Side-chain swaps in a nanobody against a UspA domain-containing protein

The target is a UspA domain-containing protein from Actinomycetes: MHVIVATDGSKQSLAAAKKLKSFADPTKITDISVIAVIRPLASVAFADELSGGSTYAAGPETSFRRAAEAASEVVAAVFDGWGPTVHKRIRSGSPANELIKAAKQLDAGLVVVASGGRGLSDAVLVGSTAQRVQHYAPCPVLVVRPKPRQRR

The starting nanobody binder, numbered sequentially along its chain, is: QVQLVESGGGLVQAGGSLRLSCAASRRTVFPLTMAWFRQAPGKEREFVAKITTFSGSTTYGDSVKGRFTISRDNAEYLVYLQMDSLKPEDTAVYYCAAALYISDDDGEEDFQYWGQGTQVTVSS

The predicted pose of the binder on its target:
């Protein structure tokens, strides 16, 4: 089957990839697509434009794309030498919608998402992404929950 | 793998300033978070500041907020800690650290790679 592993650069998304590897049979997986979703540039805002009066084109769009590339590389490395062919994909849009679209386009047999955490897309928690993917995906969804923090 | 090397430590009088630098050499992956920690003799290692390597979002420990500034170079392999209004209490070994993900707390357990440290001494 083709498995999608979502990442937003968070600790939780990396842990989700490791969790899949901890129990899944790699001989049952032909392909793993590691997908990072970034917000459209217009929504992220050009904060530096106000501070310097600069229209610096190498600003937020390049930074978020490079962060997404780095995040996908880190998660893909979890599966190095494991067996499946690993692909890295960057998509732009709403995280849940883009993951659902990718699941249809790739005929995915599983989508792996983390619940909770902060990542690349913005400062907002990603919990709603997992809920929407679970609700609308055309295939099974593995939602990996974060371990409770040890404060006591 | 990431290799970290700190520089810029030294002796300075109270009220003075120093700038620390951390050079990160990449191996296979880029770190998504860079941070500074410090450890005074006989004390636990303390969070100082962190920055996301591409977006530049920053967080500071309460004891240094308003006095220290973390920043990064355009190359994104250099991270700086500008330390102003230094106090004797800032005397410590300062460590650069890197995480392979966007760190969402100030705990040292989030950081997989560490430099050897640079000594900062603030005299009265």
């Amino acid at each position: 089957m083709h498995v999608i592993v979502a990442t937003d650069g968070s600790k939780q998304s990396l842990a989700a990839a490791k969790k899949l590897k901890s129990f899944a049979d790699p001989t049952k997986i032909t392909d793993i697509s590691v997908i990072a979703v970034i917000r459209p540039l217009a929504s992220v805002a050009f904060a530096d434009e106000l501070s310097g009066g600069s229209t610096y084109a190498a600003g937020p769009e390049t930074s978020f794309r490079r962060a997404a590339e780095a995040a996908s590389e880190v998660v893909a490395a979890v599966f190095d030498g494991w067996g499946p062919t690993v692909h890295k994909r960057i998509r732009s849009g709403s995280p849940a919608n883009e993951l659902i679209k990718a699941a249809k386009q790739l005929d995915a047999g599983l989508v792996v998402v983390a619940s909770g955490g902060r990542g690349l897309s913005d400062a907002v928690l990603v919990g709603s992404t997992a809920q929407r993917v679970q609700h609308y995906a055309p295939c099974p969804v593995l939602v990996v929950r974060p371990k409770p923090r040890q404060r006591r | 793998q990431v290799q970290l090397v700190e520089s810029g430590g030294g002796l300075v009088q109270a009220g003075g300033s120093l700038r620390l630098s951390c050079a990160a050499s990449r191996r296979t992956v880029f770190p998504l978070t860079m941070a500074w920690f410090r450890q005074a003799p006989g004390k636990e290692r303390e969070f100082v500041a962190k920055i996301t390597t591409f977006s530049g979002s920053t967080t500071y420990g309460d004891s240094v907020k308003g006095r220290f500034t973390i920043s990064r170079d355009n190359a994104e392999y250099l991270v700086y800690l500008q330390m102003d209004s230094l106090k004797p209490e800032d005397t410590a070994v300062y460590y650069c650290a890197a995480a392979l993900y966007i760190s969402d707390d100030d705990g040292e357990e989030d950081f997989q790679y560490w430099g050897q440290g640079t000594q900062v001494t603030v005299s009265s």

All structures and effects on binding here are computed predictions, presumably reasonable guesses but not measurements.

1. What happens when the binder takes the swaps Ile102 to Val and Gly107 to Asp? Ile102 forms a backbone hydrogen bond with target Gly9 and touches Gly9, Gly119 and Leu120, while Gly107 has no lasting contact. The variant comes out behind in the prediction, so the starting design remains the running best. Val102 keeps the same partners and Asp107 forms a salt bridge with target Arg149. However, the binder shifts and loses contacts with target Ser63, Ala70 and Val74, which may outweigh the new bridge.

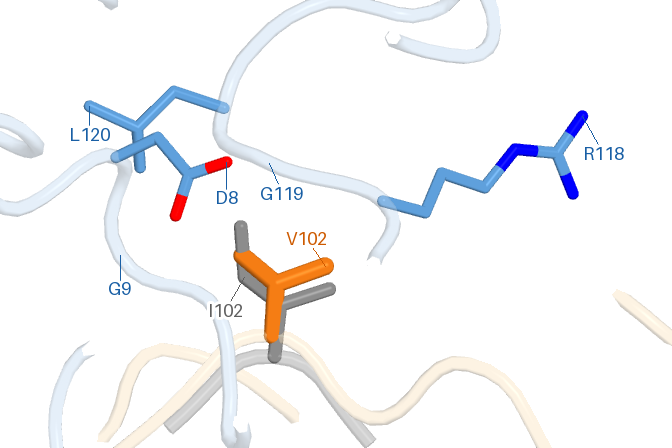
Binder Ile102 to Val, with the old side chain gray, the new one orange, and target residues including Gly9, Gly119 and Leu120 blue. Throughout, dashed lines are the polar contacts of just the one model drawn; the discussion ignores those that don't recur across predictions.

2. How does the binder fare with Phe30 to Tyr, Ser55 to Asp, Ser57 to Arg and Gly107 to Asp? Phe30 only grazes target Ala70 and Val74, and the others have no regular partner. Predicted binding is stronger, and this variant becomes the running best. In a shifted pose, Tyr30 lies against target Arg66, Ala67 and Ala70, and Asp55 meets target Phe64. Arg57 forms a salt bridge with target Asp122, despite touching the like-charged Arg118, and Asp107 forms one with target Arg152. The broader interface probably helps, though no single swap can be credited.

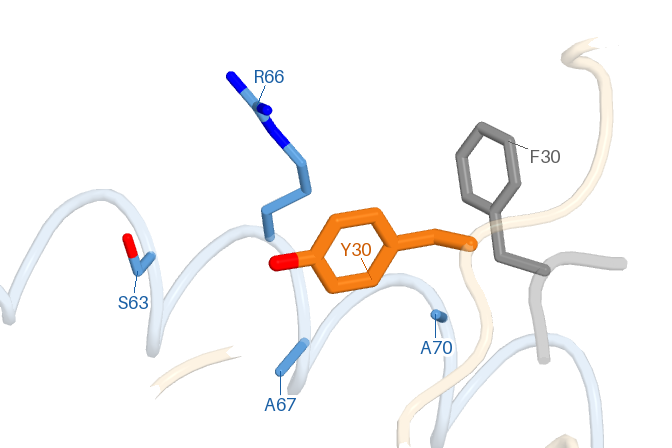
Binder Phe30 to Tyr beside target Ser63, Arg66, Ala67 and Ala70.

3. What do Arg57 to Asn and Tyr101 to Gly do? Binder Arg57 contacts target Arg118 and Asp122, and Tyr101 rests on target Lys11 and Leu14. This variant falls far behind the running best in the prediction. The binder cannot be placed reliably, so its new contacts are unknown. Losing a salt bridge and a large side chain together plausibly removes two anchors.

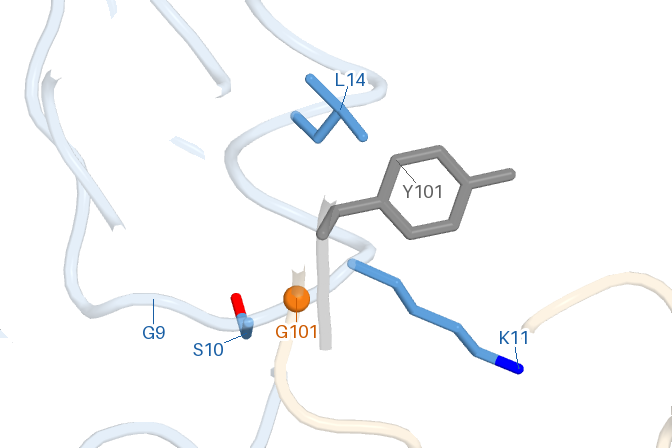
Binder Tyr101 to Gly near target Gly9, Ser10, Lys11 and Leu14.

4. What if Ile102 to Val is paired with Asp106 to Val? Binder Ile102 bonds to the backbone of target Gly9 and touches Gly9 and Gly119, while Asp106 has no stable contact. The pair is computed to be favorable and joins the running best. The Val102 backbone bonds to both Gly9 and Lys11 of the target, and binder Ser103 also meets Lys11. Binder Arg57 trades its salt bridge for a hydrogen bond to the target's Gly119 backbone. The added backbone bonding may explain the gain, but Val102 was also in the first variant, so context seems to matter.

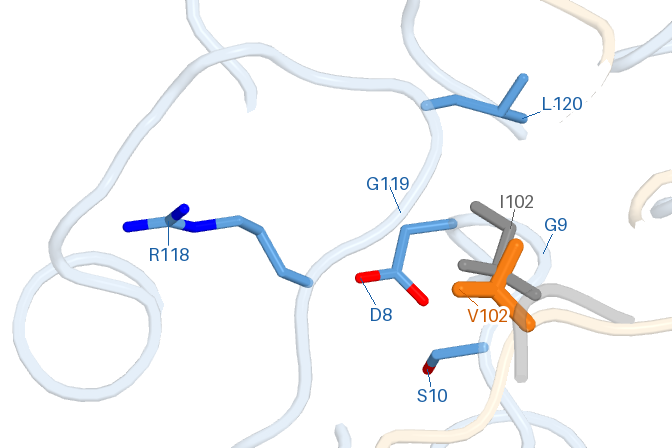
Binder Ile102 to Val among target Gly9, Ser10, Gly119 and Leu120.

5. Where do Tyr30 to Glu, Arg57 to Tyr, Asp105 to Glu and Asp110 to His leave the binder? Tyr30 covers target Arg66, Ala67 and Ala70, Arg57 bonds to target Gly119, Asp110 forms a salt bridge with target Lys11, and Asp105 is unengaged. Predicted binding is much weaker, and the swaps are dropped. No dependable arrangement of the complex emerges, perhaps because three separate attachment points are disturbed at once.

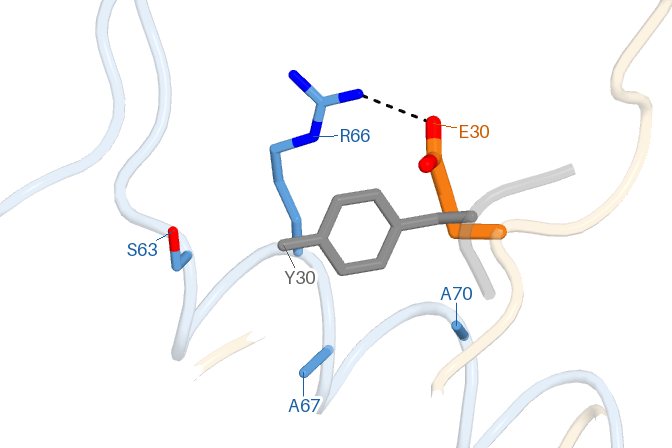
Binder Tyr30 to Glu alongside target Arg66, Ala67 and Ala70.

6. What comes of Arg57 to Asp with Asp105 to Leu? Binder Arg57 bonds to the backbone of target Gly119, close to the positive Arg118, while Asp105 has no consistent partner. The pair is computed to be strongly unfavorable, and the running best stands. Neither new residue holds on to the target, although binder Asp107 gains a salt bridge with target Arg149. A negative charge might seem suited to this spot, but aspartate is short and cannot donate hydrogen bonds as arginine does, which may matter more.

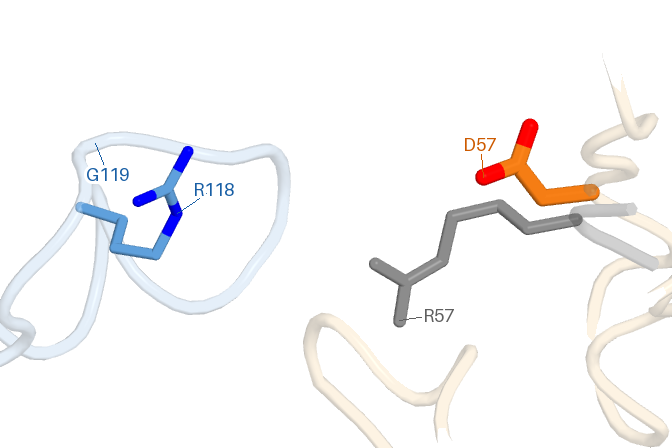
Binder Arg57 to Asp with target Arg118 and Gly119.

7. How do Tyr30 to Glu, Phe54 to Tyr, Asp55 to Tyr and Asp105 to Thr play out? Binder Tyr30 lies on target Arg66, Ala67 and Ala70, and Phe54 on target Phe64, Ala67, Gly119 and Leu120. Asp55 brushes target Phe64 and Gly119, and Asp105 is free. The prediction puts this variant far behind, so nothing carries forward. The binder shifts, with Tyr55 taking over target Phe64 and Leu120 and Tyr54 sitting on target Arg66 and Ala67. Glu30 only skims target Val74, Thr105 stays free, and binder Arg57 loses its hydrogen bond. Giving up that bond and the ring at position 30 probably contributes.

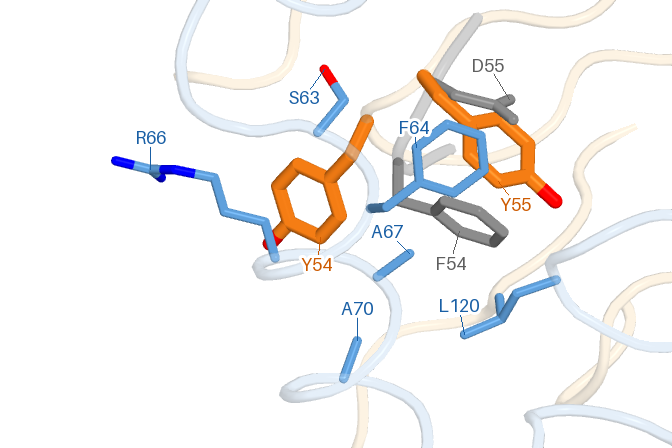
Binder Phe54 to Tyr and Asp55 to Tyr near target Phe64, Arg66, Ala67 and Leu120, with the old binder laid onto the new pose.

8. What is the effect of Thr33 to Glu and Tyr101 to Met? Binder Thr33 has no lasting contact, and Tyr101 touches target Lys11 and Leu14. The variant comes out ahead in the prediction and becomes the running best. Met101 keeps both partners and adds target Gly9, Ser10, Ala71 and Val74, while binder Ser103 gains a hydrogen bond to target Lys11. Flexible, nonpolar methionine may fit between these target segments better than a rigid ring. Glu33 remains unengaged, though a contribution from it cannot be excluded.

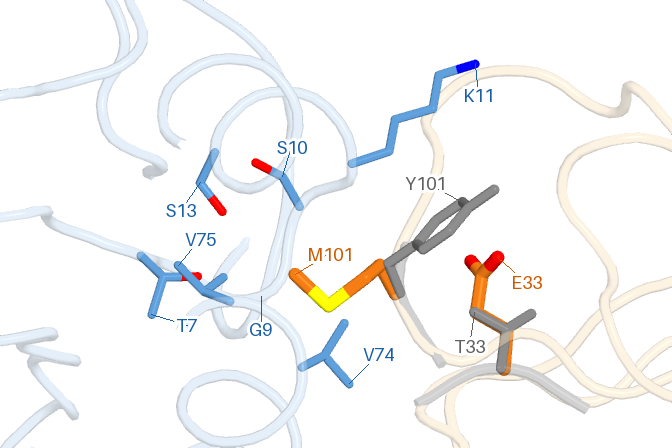
Binder Tyr101 to Met and Thr33 to Glu, with target Gly9, Ser10, Lys11 and Val74.

9. How does the binder respond to Phe54 to Ile, Arg57 to Lys, Val102 to Ile and Ser103 to Ile? Phe54 touches target Ser63, Phe64, Ala67 and Leu120, and Arg57 engages target Gly119 and Asp122. Val102 bonds to target Gly9 and Lys11, and Ser103 to that same lysine. Predicted binding is far weaker, leaving the running best unchanged. Ile102 keeps the backbone bonds, but Ile54 loses target Ser63, Lys57 is left near the like-charged target Arg118, and Ile103 touches the lysine without bonding. The hydrogen bonds lost at binder positions 57 and 103 are a likely cost.

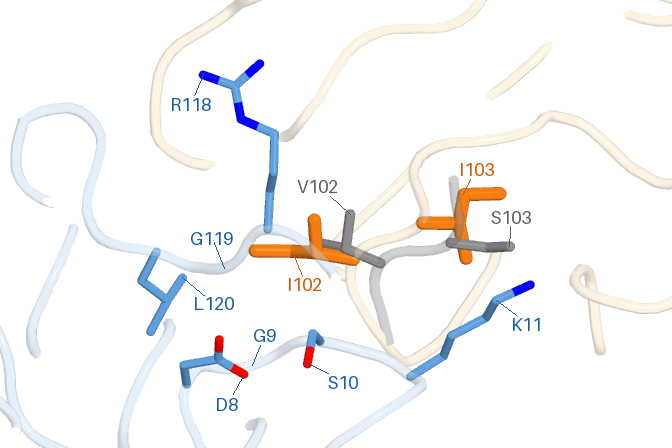
Binder Val102 to Ile and Ser103 to Ile beside target Gly9, Lys11, Gly119 and Leu120.

10. What follows from Tyr30 to His and Asp107 to Ser? Binder Tyr30 spans target Arg66, Ala67 and Ala70, while Asp107 just grazes target Lys11. The prediction is about level, and the running best is kept. His30 retains only target Ala70, Ser107 has no regular partner, and binder Asp104 gains a hydrogen bond to target Gln12. A smaller ring may be enough here, or the new bond may offset the lost contacts.

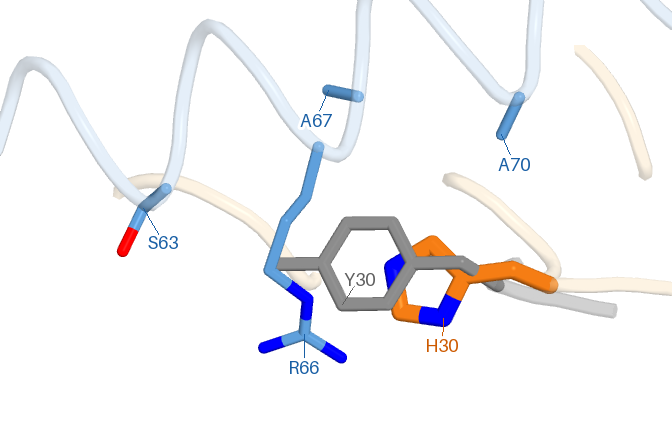
Binder Tyr30 to His next to target Arg66, Ala67 and Ala70.

11. What about Phe54 to Met, Arg57 to Lys, Val102 to Ile and Asp104 to Glu? Binder Phe54 sits in the patch around target Phe64, Arg57 reaches target Gly119 and Asp122, and Val102 bonds to target Gly9 and Lys11. Asp104 lightly brushes target Gln12, Gly117 and Arg149. The set is computed to be unfavorable and is not kept. Ile102 preserves the backbone bonds and Glu104 bonds to the target's Arg118 backbone, but Met54 loses target Ser63 and Lys57 finds no stable partner. Positive charge alone seems not to replace arginine's forked, hydrogen-bonding tip.

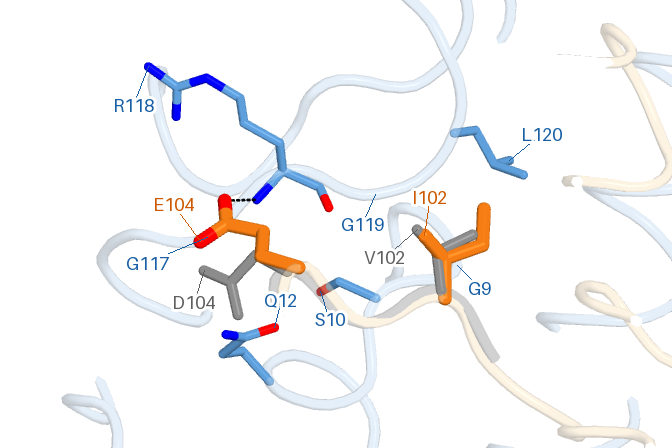
Binder Val102 to Ile and Asp104 to Glu with target Gly9, Gln12, Gly117 and Arg118.

12. What do Tyr30 to Met and Leu32 to Trp bring? Binder Tyr30 lies along target Arg66, Ala67 and Ala70, and Leu32 touches target Gly9 and Ala67. The variant lands far behind in the prediction and is set aside. With no trustworthy placement of the binder, contacts cannot explain the result. One possibility is that tryptophan is too bulky for the space leucine fills.

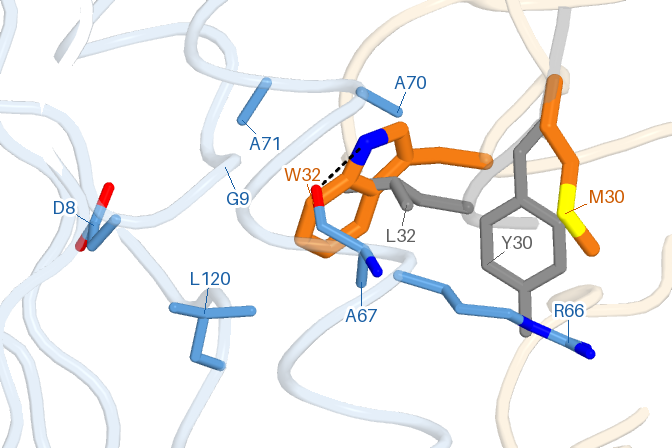
Binder Leu32 to Trp and Tyr30 to Met near target Gly9, Arg66, Ala67 and Ala70.

13. How do Phe54 to Asn and Asp110 to Ala affect the binder? Phe54 contacts target Ser63, Phe64, Ala67 and Leu120, and Asp110 holds its salt bridge with target Lys11. Predicted binding is much weaker than for the running best, which stays. Asn54 still touches target Phe64 and Ala67 and bonds to the Leu120 backbone. Ala110 lets go of the target, and binder Ser103 loses its hydrogen bond to target Lys11. Putting a small polar residue on a greasy patch and stripping partners from the lysine could both be costly.

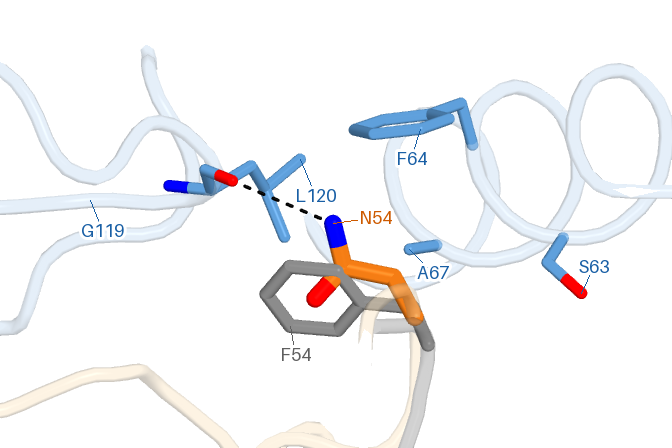
Binder Phe54 to Asn beside target Ser63, Phe64, Ala67 and Leu120.

14. What happens with Tyr30 to Ala and Val102 to Ala? Binder Tyr30 covers target Arg66, Ala67 and Ala70, while Val102 bonds to target Gly9 and Lys11 and touches Gly119. This variant comes out behind in the prediction, and neither swap is retained. Ala30 hardly reaches target Ala70, and Ala102 keeps the backbone bonds but loses target Gly119. The smaller side chains probably bury less of the target's surface.

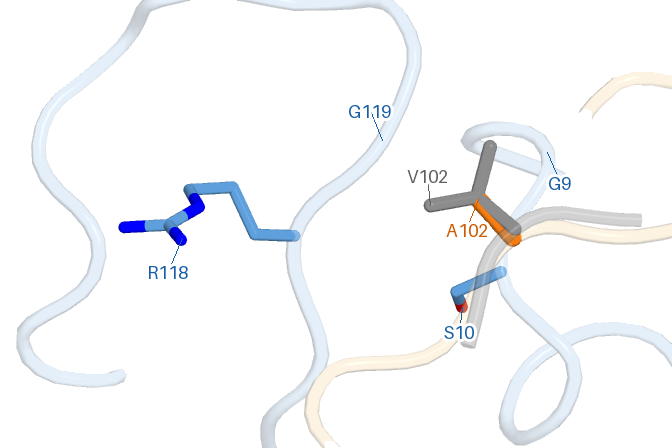
Binder Val102 to Ala with target Gly9, Ser10, Arg118 and Gly119.

15. Where do Tyr30 to Trp, Asp55 to Tyr, Val102 to Ser and Asp104 to Arg lead? Binder Tyr30 rests on the helix around target Ala67, Asp55 on target Phe64, and Val102 between target Gly9, Lys11 and Gly119. Asp104 makes only glancing contacts. The combination is computed to be unfavorable, so the running best holds. The pose moves, and Tyr55 bonds to the target's Leu120 backbone, while Trp30 merely skims target Ala70. Ser102 keeps only the backbone bonds, and Arg104 presses against target Arg118. Charge repulsion may contribute, as may binder Phe54 leaving target Phe64 and Leu120.

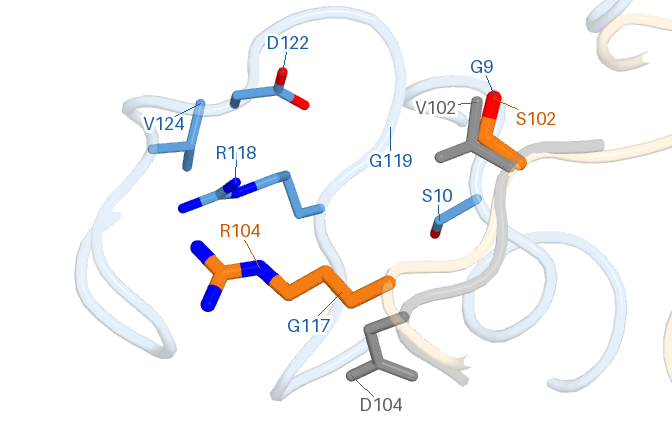
Binder Val102 to Ser and Asp104 to Arg among target Gly9, Gly117, Arg118 and Gly119.

16. What results from Met101 to Asn and Asp105 to Glu? Binder Met101 touches target Gly9, Ser10, Lys11, Leu14, Ala71 and Val74, and Asp105 now forms a salt bridge with that lysine. Predicted binding is weaker, and the swaps are discarded. Glu105 bridges to both Lys11 and Arg149 of the target, but Asn101 keeps only the lysine. The extra charge pair apparently does not repay the loss of methionine's nonpolar contacts.

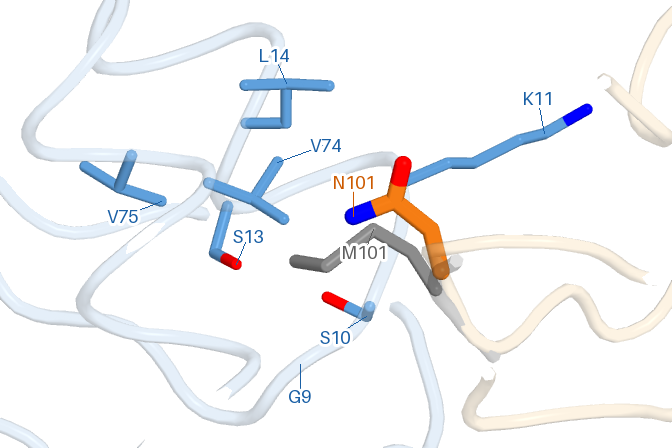
Binder Met101 to Asn near target Gly9, Lys11, Leu14 and Val74.

The overall best is variant 8, which comes out far ahead of the starting design in the prediction. It carries Phe30 to Tyr, Thr33 to Glu, Ser55 to Asp, Ser57 to Arg, Tyr101 to Met, Ile102 to Val, Asp106 to Val and Gly107 to Asp.

Its sequence is: QVQLVESGGGLVQAGGSLRLSCAASRRTVYPLEMAWFRQAPGKEREFVAKITTFDGRTTYGDSVKGRFTISRDNAEYLVYLQMDSLKPEDTAVYYCAAALMVSDDVDEEDFQYWGQGTQVTVSS

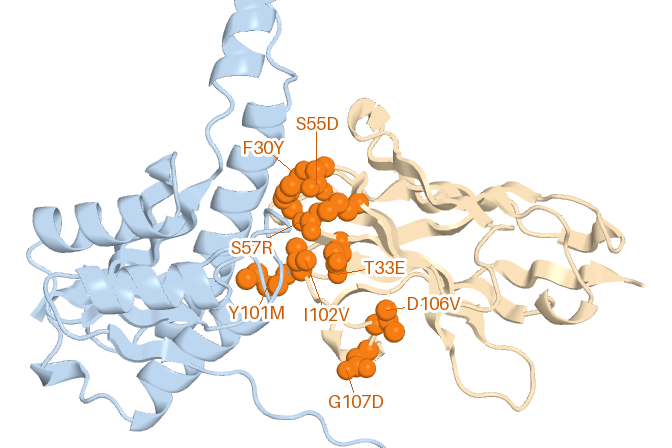
The whole final complex, with the target pale blue, the binder pale orange, and side chains that differ from the start as orange spheres.

What does this target want from a binder? Because the swaps always came in groups, each preference is an inference. In the binder's CDR3 loop, the predictions favor a flexible, nonpolar Met101 reaching target Leu14, Ala71 and Val74, with binder Leu100 alongside. Val102 supplies backbone bonds to target Gly9 and Lys11, although other residues there can make them too. Binder Ser103, Asp105 and Asp110 give target Lys11 polar and acidic partners.

In the binder's other loops, the predictions favor a tyrosine or histidine ring at 30 against the helix around target Ala70, with a medium-sized Leu32 nearby. They also favor a hydrophobic Phe54 between target Phe64 and Leu120, and Arg57 bonding to the target's Gly119 backbone.

Predicted binding is weaker in variants that replace binder Phe54, Arg57 or Asp110, put glycine or asparagine at 101, or put tryptophan at 32. The same holds for glutamate, methionine, alanine or tryptophan at 30, and for tyrosine at 55. A new salt bridge to target Arg149 does not appear to make up for contacts lost elsewhere.